# Nanobody design review: tail assembly chaperone

The target is a tail assembly chaperone.

Target sequence: MEDREFFDLLYQQWSKTTGAQDTYWMPEEDESFPGLFSIIAVGKDDSRKPVASFLKEEDADFITAMHGCLADLTRKLNEALDEADRADYDRDSRECRLAELELENAELRRQLNPEGTK

Starting nanobody, numbered sequentially: QVQLVESGGGLVQPGGSLRLSCAASGFILGLFPMTWVRQAPGKGPEWIAVIAGGGIFDRTDSTKGRFTISRDNAKNTLYLQMTSLKPEDTALYYCAKLTGIRGGGYFRYRGPGTQVTVSS

Backbone model:
Amino acid sequence: MEDREFFDLLYQQWSKTTGAQDTYWMPEEDESFPGLFSIIAVGKDDSRKPVASFLKEEDADFITAMHGCLADLTRKLNEALDEADRADYDRDSRECRLAELELENAELRRQLNPEGTK
Amino acid sequence: QVQLVESGGGLVQPGGSLRLSCAASGFILGLFPMTWVRQAPGKGPEWIAVIAGGGIFDRTDSTKGRFTISRDNAKNTLYLQMTSLKPEDTALYYCAKLTGIRGGGYFRYRGPGTQVTVSS
């Protein structure tokens, strides 16, 4: 699987999660079971949709953090690949131009020293 | 340990502007939903806005359009840019990492706040 395809598939899986594009996920300590946490998707209209329950705080924090950053992470990864491709292209273009200039230089030197060809 | 420290409050004339800062330590601020809350004397706390990976969620109609939440992940710092300030904006302003307790207004991790006073 190519890296771009993998990153795009990861974004697609993220986009299917509860309220991915129009909510934020928030850990919330359970009122009846102190020390255990739920994850709630909260929308702009104060809507609340359950995501997970009975998590320890560190797990709720990790899931919330990874979910919240995934769209940015995949975008940044694709941007880094685009920059790498552009750098490769620029290098190849400069190598081609250098080869052309070396041939031109050699021809000009022959014109200045015609008796050197033997 | 999670620590949040607000700064930038003070006395300002009506119509003025302030930028509040919230320096975070003990966690990576940019990974979590963050909020600014204000509390005026004799009133309950008011959620102003939430910033999260999916964008900005305004929570208080009276500050919408005048107050802008933002963050600088490189500095691990949250900001509240306030413009067109009114005497009604006088309050203690604090930032919080959104880890809620069911039933409202409390956040497990908040700073001590910075006072904003708007008067002529």
């Amino acid at each position: 699987m190519e890296d771009r395809e993998f990153f795009d598939l990861l974004y697609q899986q993220w986009s299917k999660t509860t309220g991915a594009q129009d909510t934020y996920w928030m850990p919330e300590e359970d009122e009846s079971f102190p020390g255990l946490f739920s994850i709630i998707a909260v929308g702009k209209d104060d809507s609340r949709k359950p995501v997970a329950s009975f998590l320890k705080e560190e797990d709720a924090d990790f899931i919330t953090a990874m979910h919240g950053c995934l769209a940015d992470l995949t975008r940044k990864l694709n941007e880094a690949l685009d920059e790498a491709d552009r750098a490769d292209y620029d290098r190849d273009s400069r190598e081609c131009r250098l080869a052309e200039l070396e041939l031109e230089n050699a021809e000009l030197r022959r014109q200045l020293n015609p008796e050197g060809t033997k | 340990q999670v620590q949040l420290v607000e700064s930038g409050g003070g006395l300002v004339q009506p119509g003025g502007s302030l930028r509040l800062s919230c320096a975070a330590s003990g966690f990576i601020l940019g990974l979590f939903p963050m909020t600014w809350v204000r509390q005026a004397p004799g009133k309950g706390p008011e959620w102003i806005a939430v910033i999260a990976g999916g964008g900005i969620f305004d929570r208080t109609d009276s500050t919408k359009g005048r107050f802008t939440i933002s963050r600088d992940n490189a500095k691990n710092t949250l900001y509240l840019q306030m413009t067109s300030l009114k005497p009604e904006d006088t309050a203690l302003y604090y930032c919080a990492k959104l880890t809620g307790i069911r039933g409202g207004g409390y956040f497990r991790y908040r700073g001590p706040g910075t006072q904003v006073t708007v008067s002529s």

All structures and binding outcomes here are computed predictions; none comes from an experiment.

## Round 1: V50F/L98F/R102N

Binder V50 in CDR2 rests against target Y24. In CDR3, L98 contacts target Y24 and M26, while R102 grazes target E28, E29 and E31. The variant is predicted to bind far worse than the starting design, which remains the reference. No reliable pose emerges; the phenylalanines may crowd target Y24.

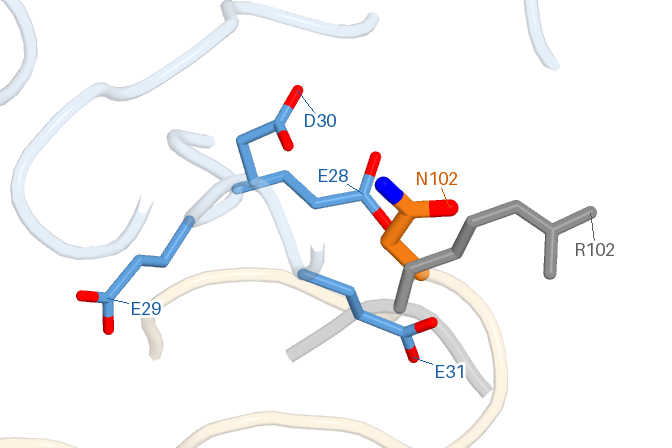
R102N near target E28, E29, D30 and E31, with the old side chain gray, the new one orange and target residues blue. In every panel, a dashed line is a polar contact in that particular model; some don't hold up in repeat predictions, and the text doesn't count them.

## Round 2: F57V/L98F

Binder F57 in CDR2 lies against target D22, T23, Y24 and K44, and L98 against target Y24 and M26. Predicted binding is far worse, with no dependable placement. Removing one ring and adding another could each spoil the fit around target Y24.

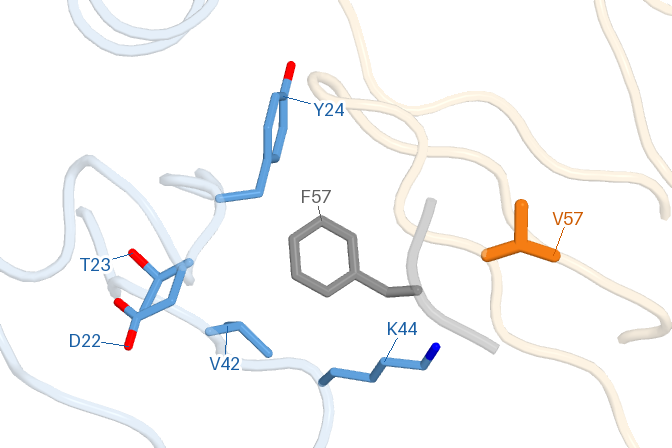
F57V beside target D22, T23, Y24 and K44.

## Round 3: L31F/G54S

Binder L31 in CDR1 contacts A65 and C69 on a target helix; G54 in CDR2 has no steady partner. The pair is predicted to bind better and becomes the reference. S54 hydrogen-bonds to the target's T23 backbone, while F31 only brushes target T64 and A65. The added hydroxyl may help, but neither mutation is tested alone.

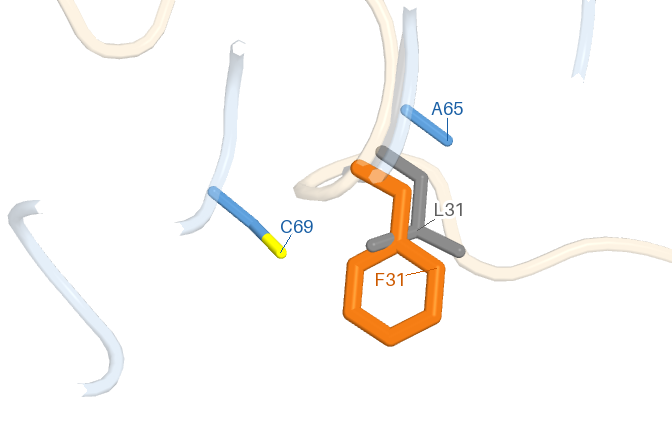
L31F beside target A65 and C69.

## Round 4: A52E/I56V/Y109F

Binder A52 and I56 in CDR2 and Y109 in CDR3 lightly touch target Y24, K44 and E57, respectively. This combination fares far worse in predicted binding. Without a trustworthy pose the cause is uncertain, though glutamate may be too large and charged for position 52.

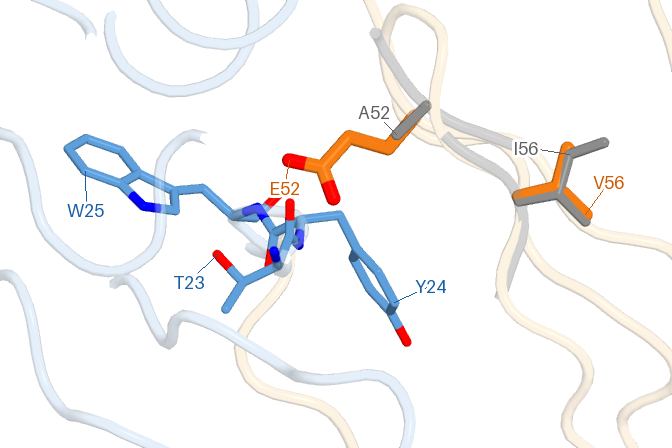
A52E/I56V laid onto the earlier pose, near target T23, Y24 and W25.

## Round 5: V50S/L98V/Y109A

Binder V50 and L98 both meet target Y24, L98 also meets target M26, and Y109 skims target E57. The variant is expected to bind far worse and cannot be placed reliably. Shrinking these side chains together plausibly removes needed hydrophobic contact.

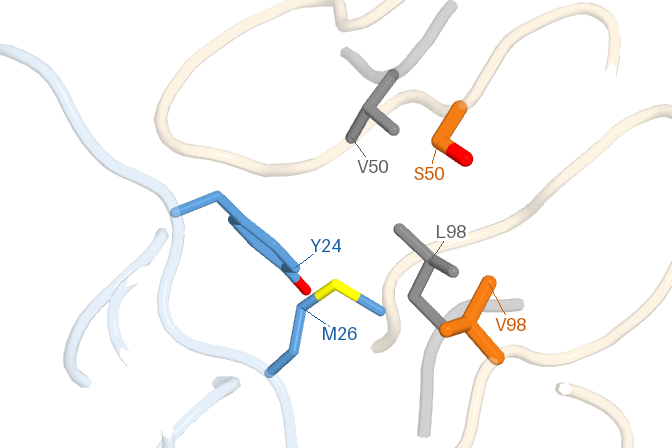
V50S/L98V beside target Y24 and M26.

## Round 6: F57Y

Binder F57 covers target D22, T23, Y24, G43 and K44. Predicted binding is essentially unchanged, so the reference keeps phenylalanine. Tyrosine preserves those contacts and adds a hydrogen bond to the target's T23 backbone, which may merely repay the cost of taking its hydroxyl out of water.

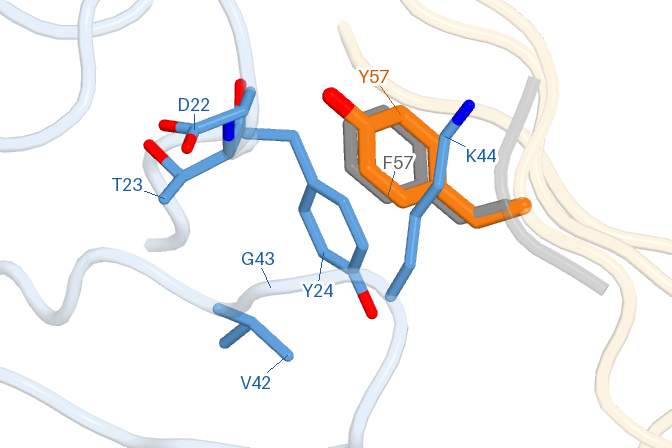
F57Y among target D22, T23, Y24, G43 and K44.

## Round 7: F57L/R59P/R102S

Binder F57 covers that same patch. Nearby R59 leans on target Y24 and hydrogen-bonds to it and to the target's G43 backbone, while R102 forms a salt bridge with target E29. The prediction is far worse binding, with no credible pose. Losing the ring, losing positive charge or constraining the backbone with proline could each contribute.

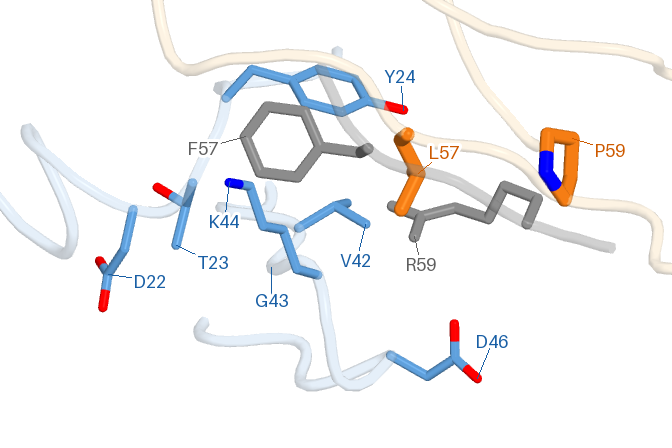
F57L/R59P near target Y24, G43, K44 and D46.

## Round 8: F57H/L98G

Binder F57 and L98 share target Y24, with L98 extending to target M26. Modelled binding is far worse, and no convincing complex forms. A more polar ring and the missing leucine side chain probably leave this patch poorly covered.

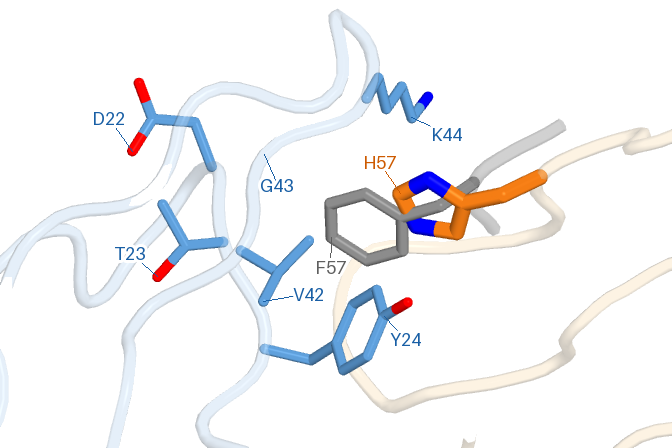
F57H beside target D22, T23, Y24 and K44.

## Round 9: F57W/Y109H

Binder F57 spans target D22 to Y24, G43 and K44; Y109 just reaches target E57. The pair is predicted to bind worse. W57 keeps the patch except target G43, H109 stays marginal, and binder R108 gains a salt bridge to target E29. These contacts do not clearly explain the decline.

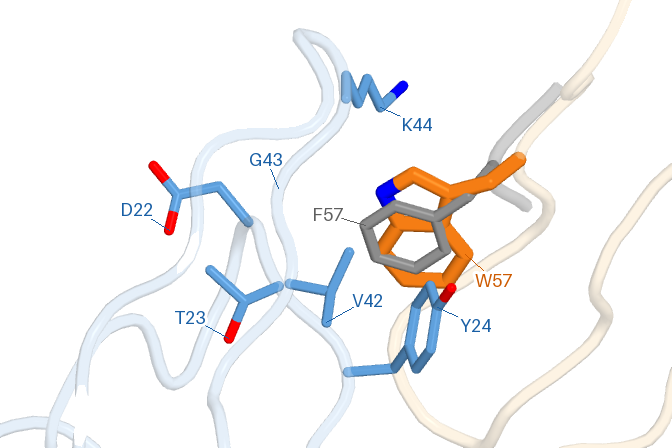
F57W among target D22, T23, Y24, G43 and K44.

## Round 10: R59N

Binder R59 lies along target Y24, hydrogen-bonding to it and to the target's G43 backbone. This mutation alone makes predicted binding far worse and leaves no reliable pose. Asparagine likely lacks the reach for those contacts, and it offers no charge to complement nearby target D46.

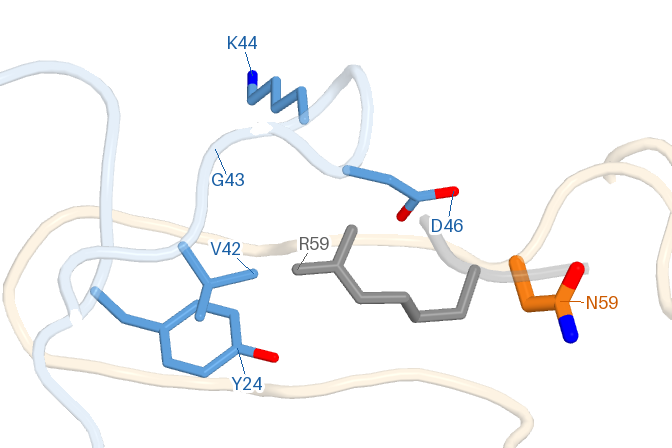
R59N near target Y24, G43 and D46.

## Round 11: G55R/I101V/R108K

Binder G55 in CDR2 makes no lasting contact. In CDR3, I101 touches target M26 and pairs backbones with target E29, while R108 forms a salt bridge with target E57. Predicted to bind better, this variant becomes the reference.

R55 reaches target W14 and hydrogen-bonds to the target's A20 backbone, K108 bridges to target E29 and E57, and V101 only grazes target E28 and E29. Binder S54 switches its hydrogen bonding from target T23 to D72, and F57 loses target D22 and G43. Extra positive charge may suit this acidic target, though no single mutation can be credited.

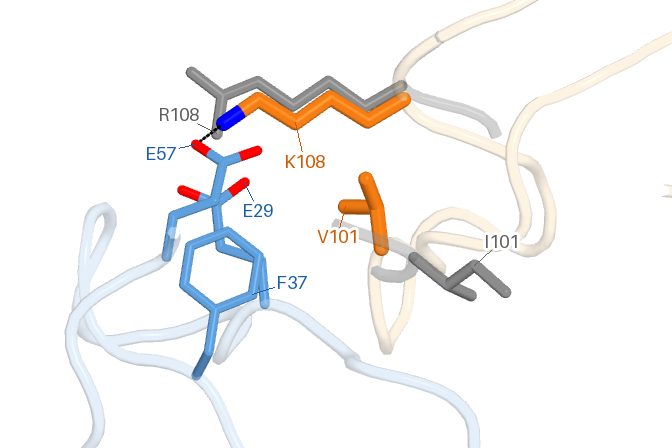
I101V/R108K near target E29, F37 and E57, with the old binder laid onto the new pose.

## Round 12: T99S

Binder T99 in CDR3 sits against target F37. Serine is predicted to bind better and is carried forward. S99 lies against target D61 instead. Binder P33 gains contact with target A65, and V101 and R102 engage target E29 more closely. Binder F32 and K97 lose target D61, and G100 loses its backbone bond to target P27. Dropping the methyl group may let the loop settle more comfortably.

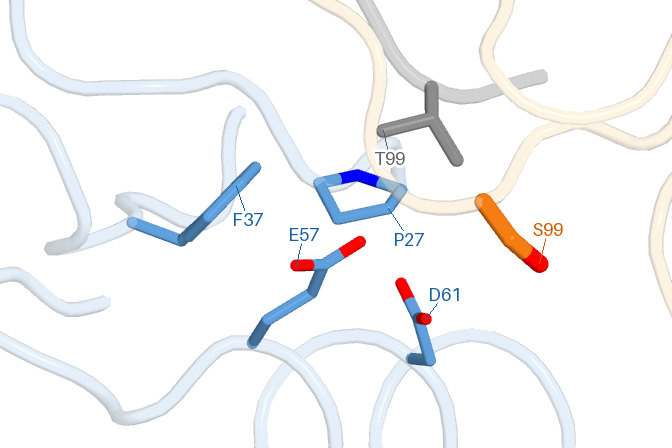
T99S among target P27, F37, E57 and D61.

## Round 13: R102G

Binder R102 rests on target E29 and forms a salt bridge with it. With glycine, the design is expected to bind worse. G102 makes a backbone hydrogen bond to that glutamate, while binder F31 loses target F62, A65 and M66. Gains at binder F32, W47 and K97 apparently cannot offset the lost charge pair and helix contact.

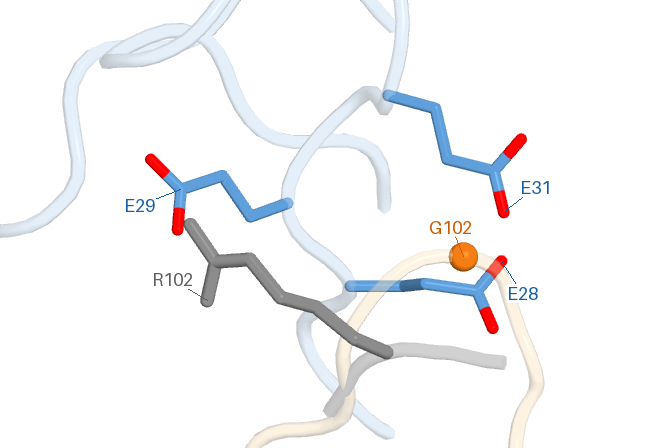
R102G near target E28, E29 and E31, with the old binder laid onto the new pose.

## Round 14: P33Y

Binder P33 in CDR1 touches target A65. Predicted binding becomes far worse. Yet tyrosine contacts target Y24, W25, T64 and G68, and hydrogen-bonds to the backbones of the last two. The added contacts do not explain the result; the bulky ring or the loss of proline's rigidity may strain the loop.

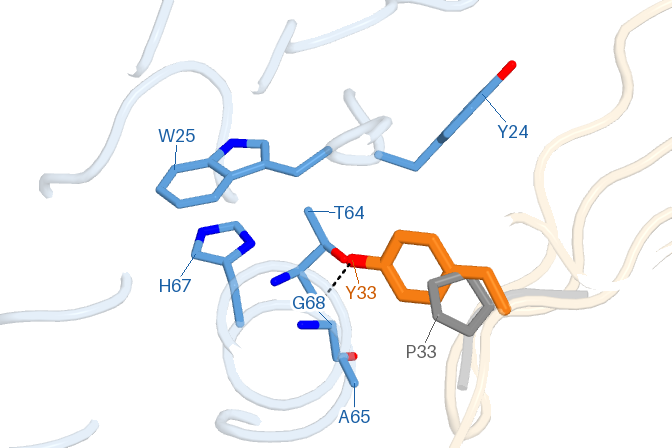
P33Y among target Y24, W25, T64, A65 and G68.

## Round 15: F31A

Binder F31 lies across target F62, A65 and M66. The alanine variant is predicted to bind worse. A31 only skims target A65 and C69, suggesting that this hydrophobic helix face needs a larger side chain.

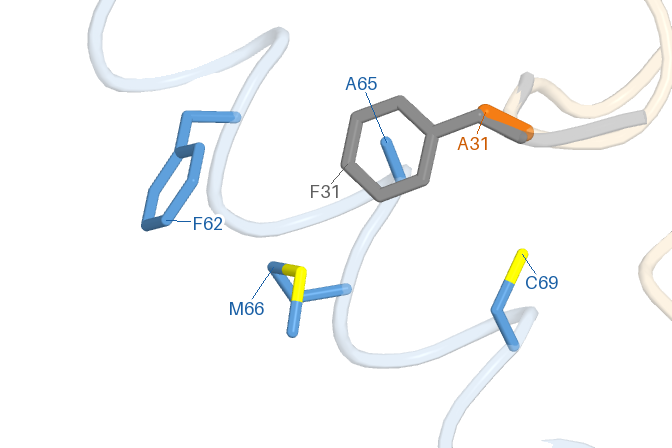
F31A beside target F62, A65, M66 and C69.

## Round 16: A52L

Binder A52 makes glancing contact with target Y24 and G68. Leucine gives far worse modelled binding. L52 presses against target G68, and binder F31 loses its helix contacts, although binder F32, K97 and G100 recover earlier partners. Extra bulk probably displaces the binder, which would also fit the variant containing A52E.

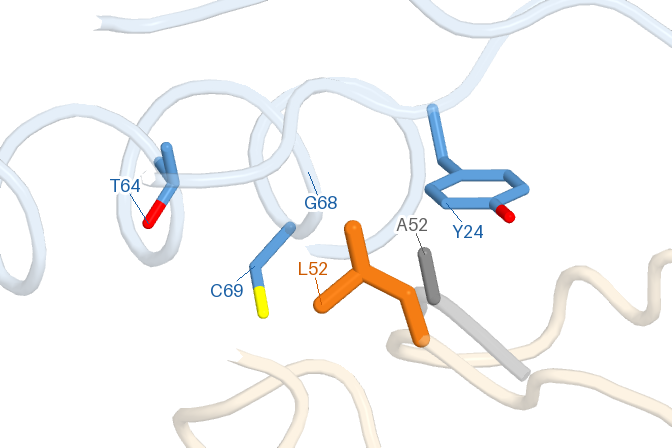
A52L near target Y24, T64, G68 and C69.

## Round 17: S99D

Binder S99 rests against target D61. The mutant is predicted to bind far worse. D99 brings a negative charge close to target E57 and D61, making repulsion the likely cause; binder F31 also loses target F62.

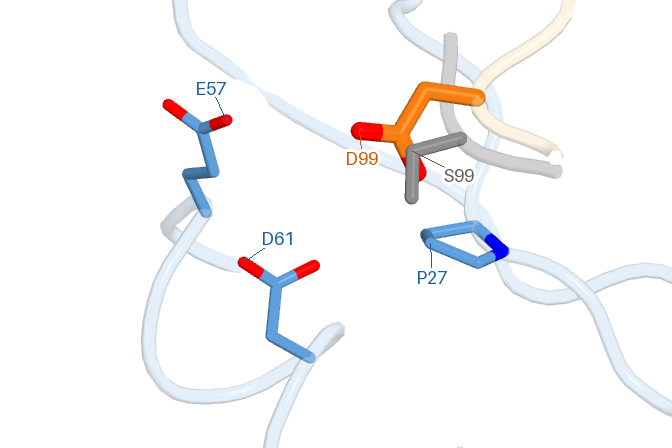
S99D near target P27, E57 and D61, with the old binder laid onto the new pose.

## The resulting design

The best design is the reference from round 12. It carries L31F/G54S/G55R/T99S/I101V/R108K, has a confidently modelled interface and is predicted to bind far better than the start.

Final sequence: QVQLVESGGGLVQPGGSLRLSCAASGFILGFFPMTWVRQAPGKGPEWIAVIAGSRIFDRTDSTKGRFTISRDNAKNTLYLQMTSLKPEDTALYYCAKLSGVRGGGYFKYRGPGTQVTVSS

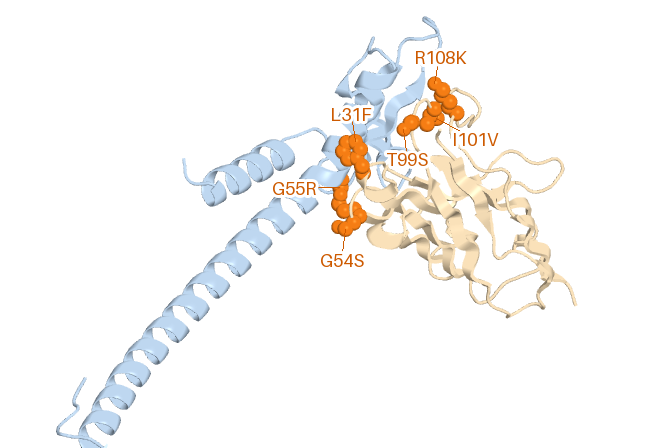
The final complex, with the target pale blue, the binder pale orange and side chains that differ from the start as orange spheres.

## What this target wants

The predictions favor hydrophobic cover for target Y24 and M26, supplied by binder W47, V50, F57 and L98. Phenylalanine and tyrosine serve about equally at 57. Every variant altering V50 or L98 fares far worse, though always with other mutations present. A large nonpolar side chain at binder 31 suits target F62, A65 and M66.

Around these patches, the predictions favor long, positive side chains: binder R59 pairs with target D46, R102 with target E29, and K108 with target E57. Single mutations support keeping R102 and especially R59. Binder S54 hydrogen-bonds to target D72 and R55 to the target's A20 and T23 backbone, but their individual value is untested.

Elsewhere the models prefer compact binder residues: proline at 33, alanine at 52 and serine at 99. They disfavor bulk at 33 or 52, even when it adds contacts, and negative charge at 99, beside target E57 and D61.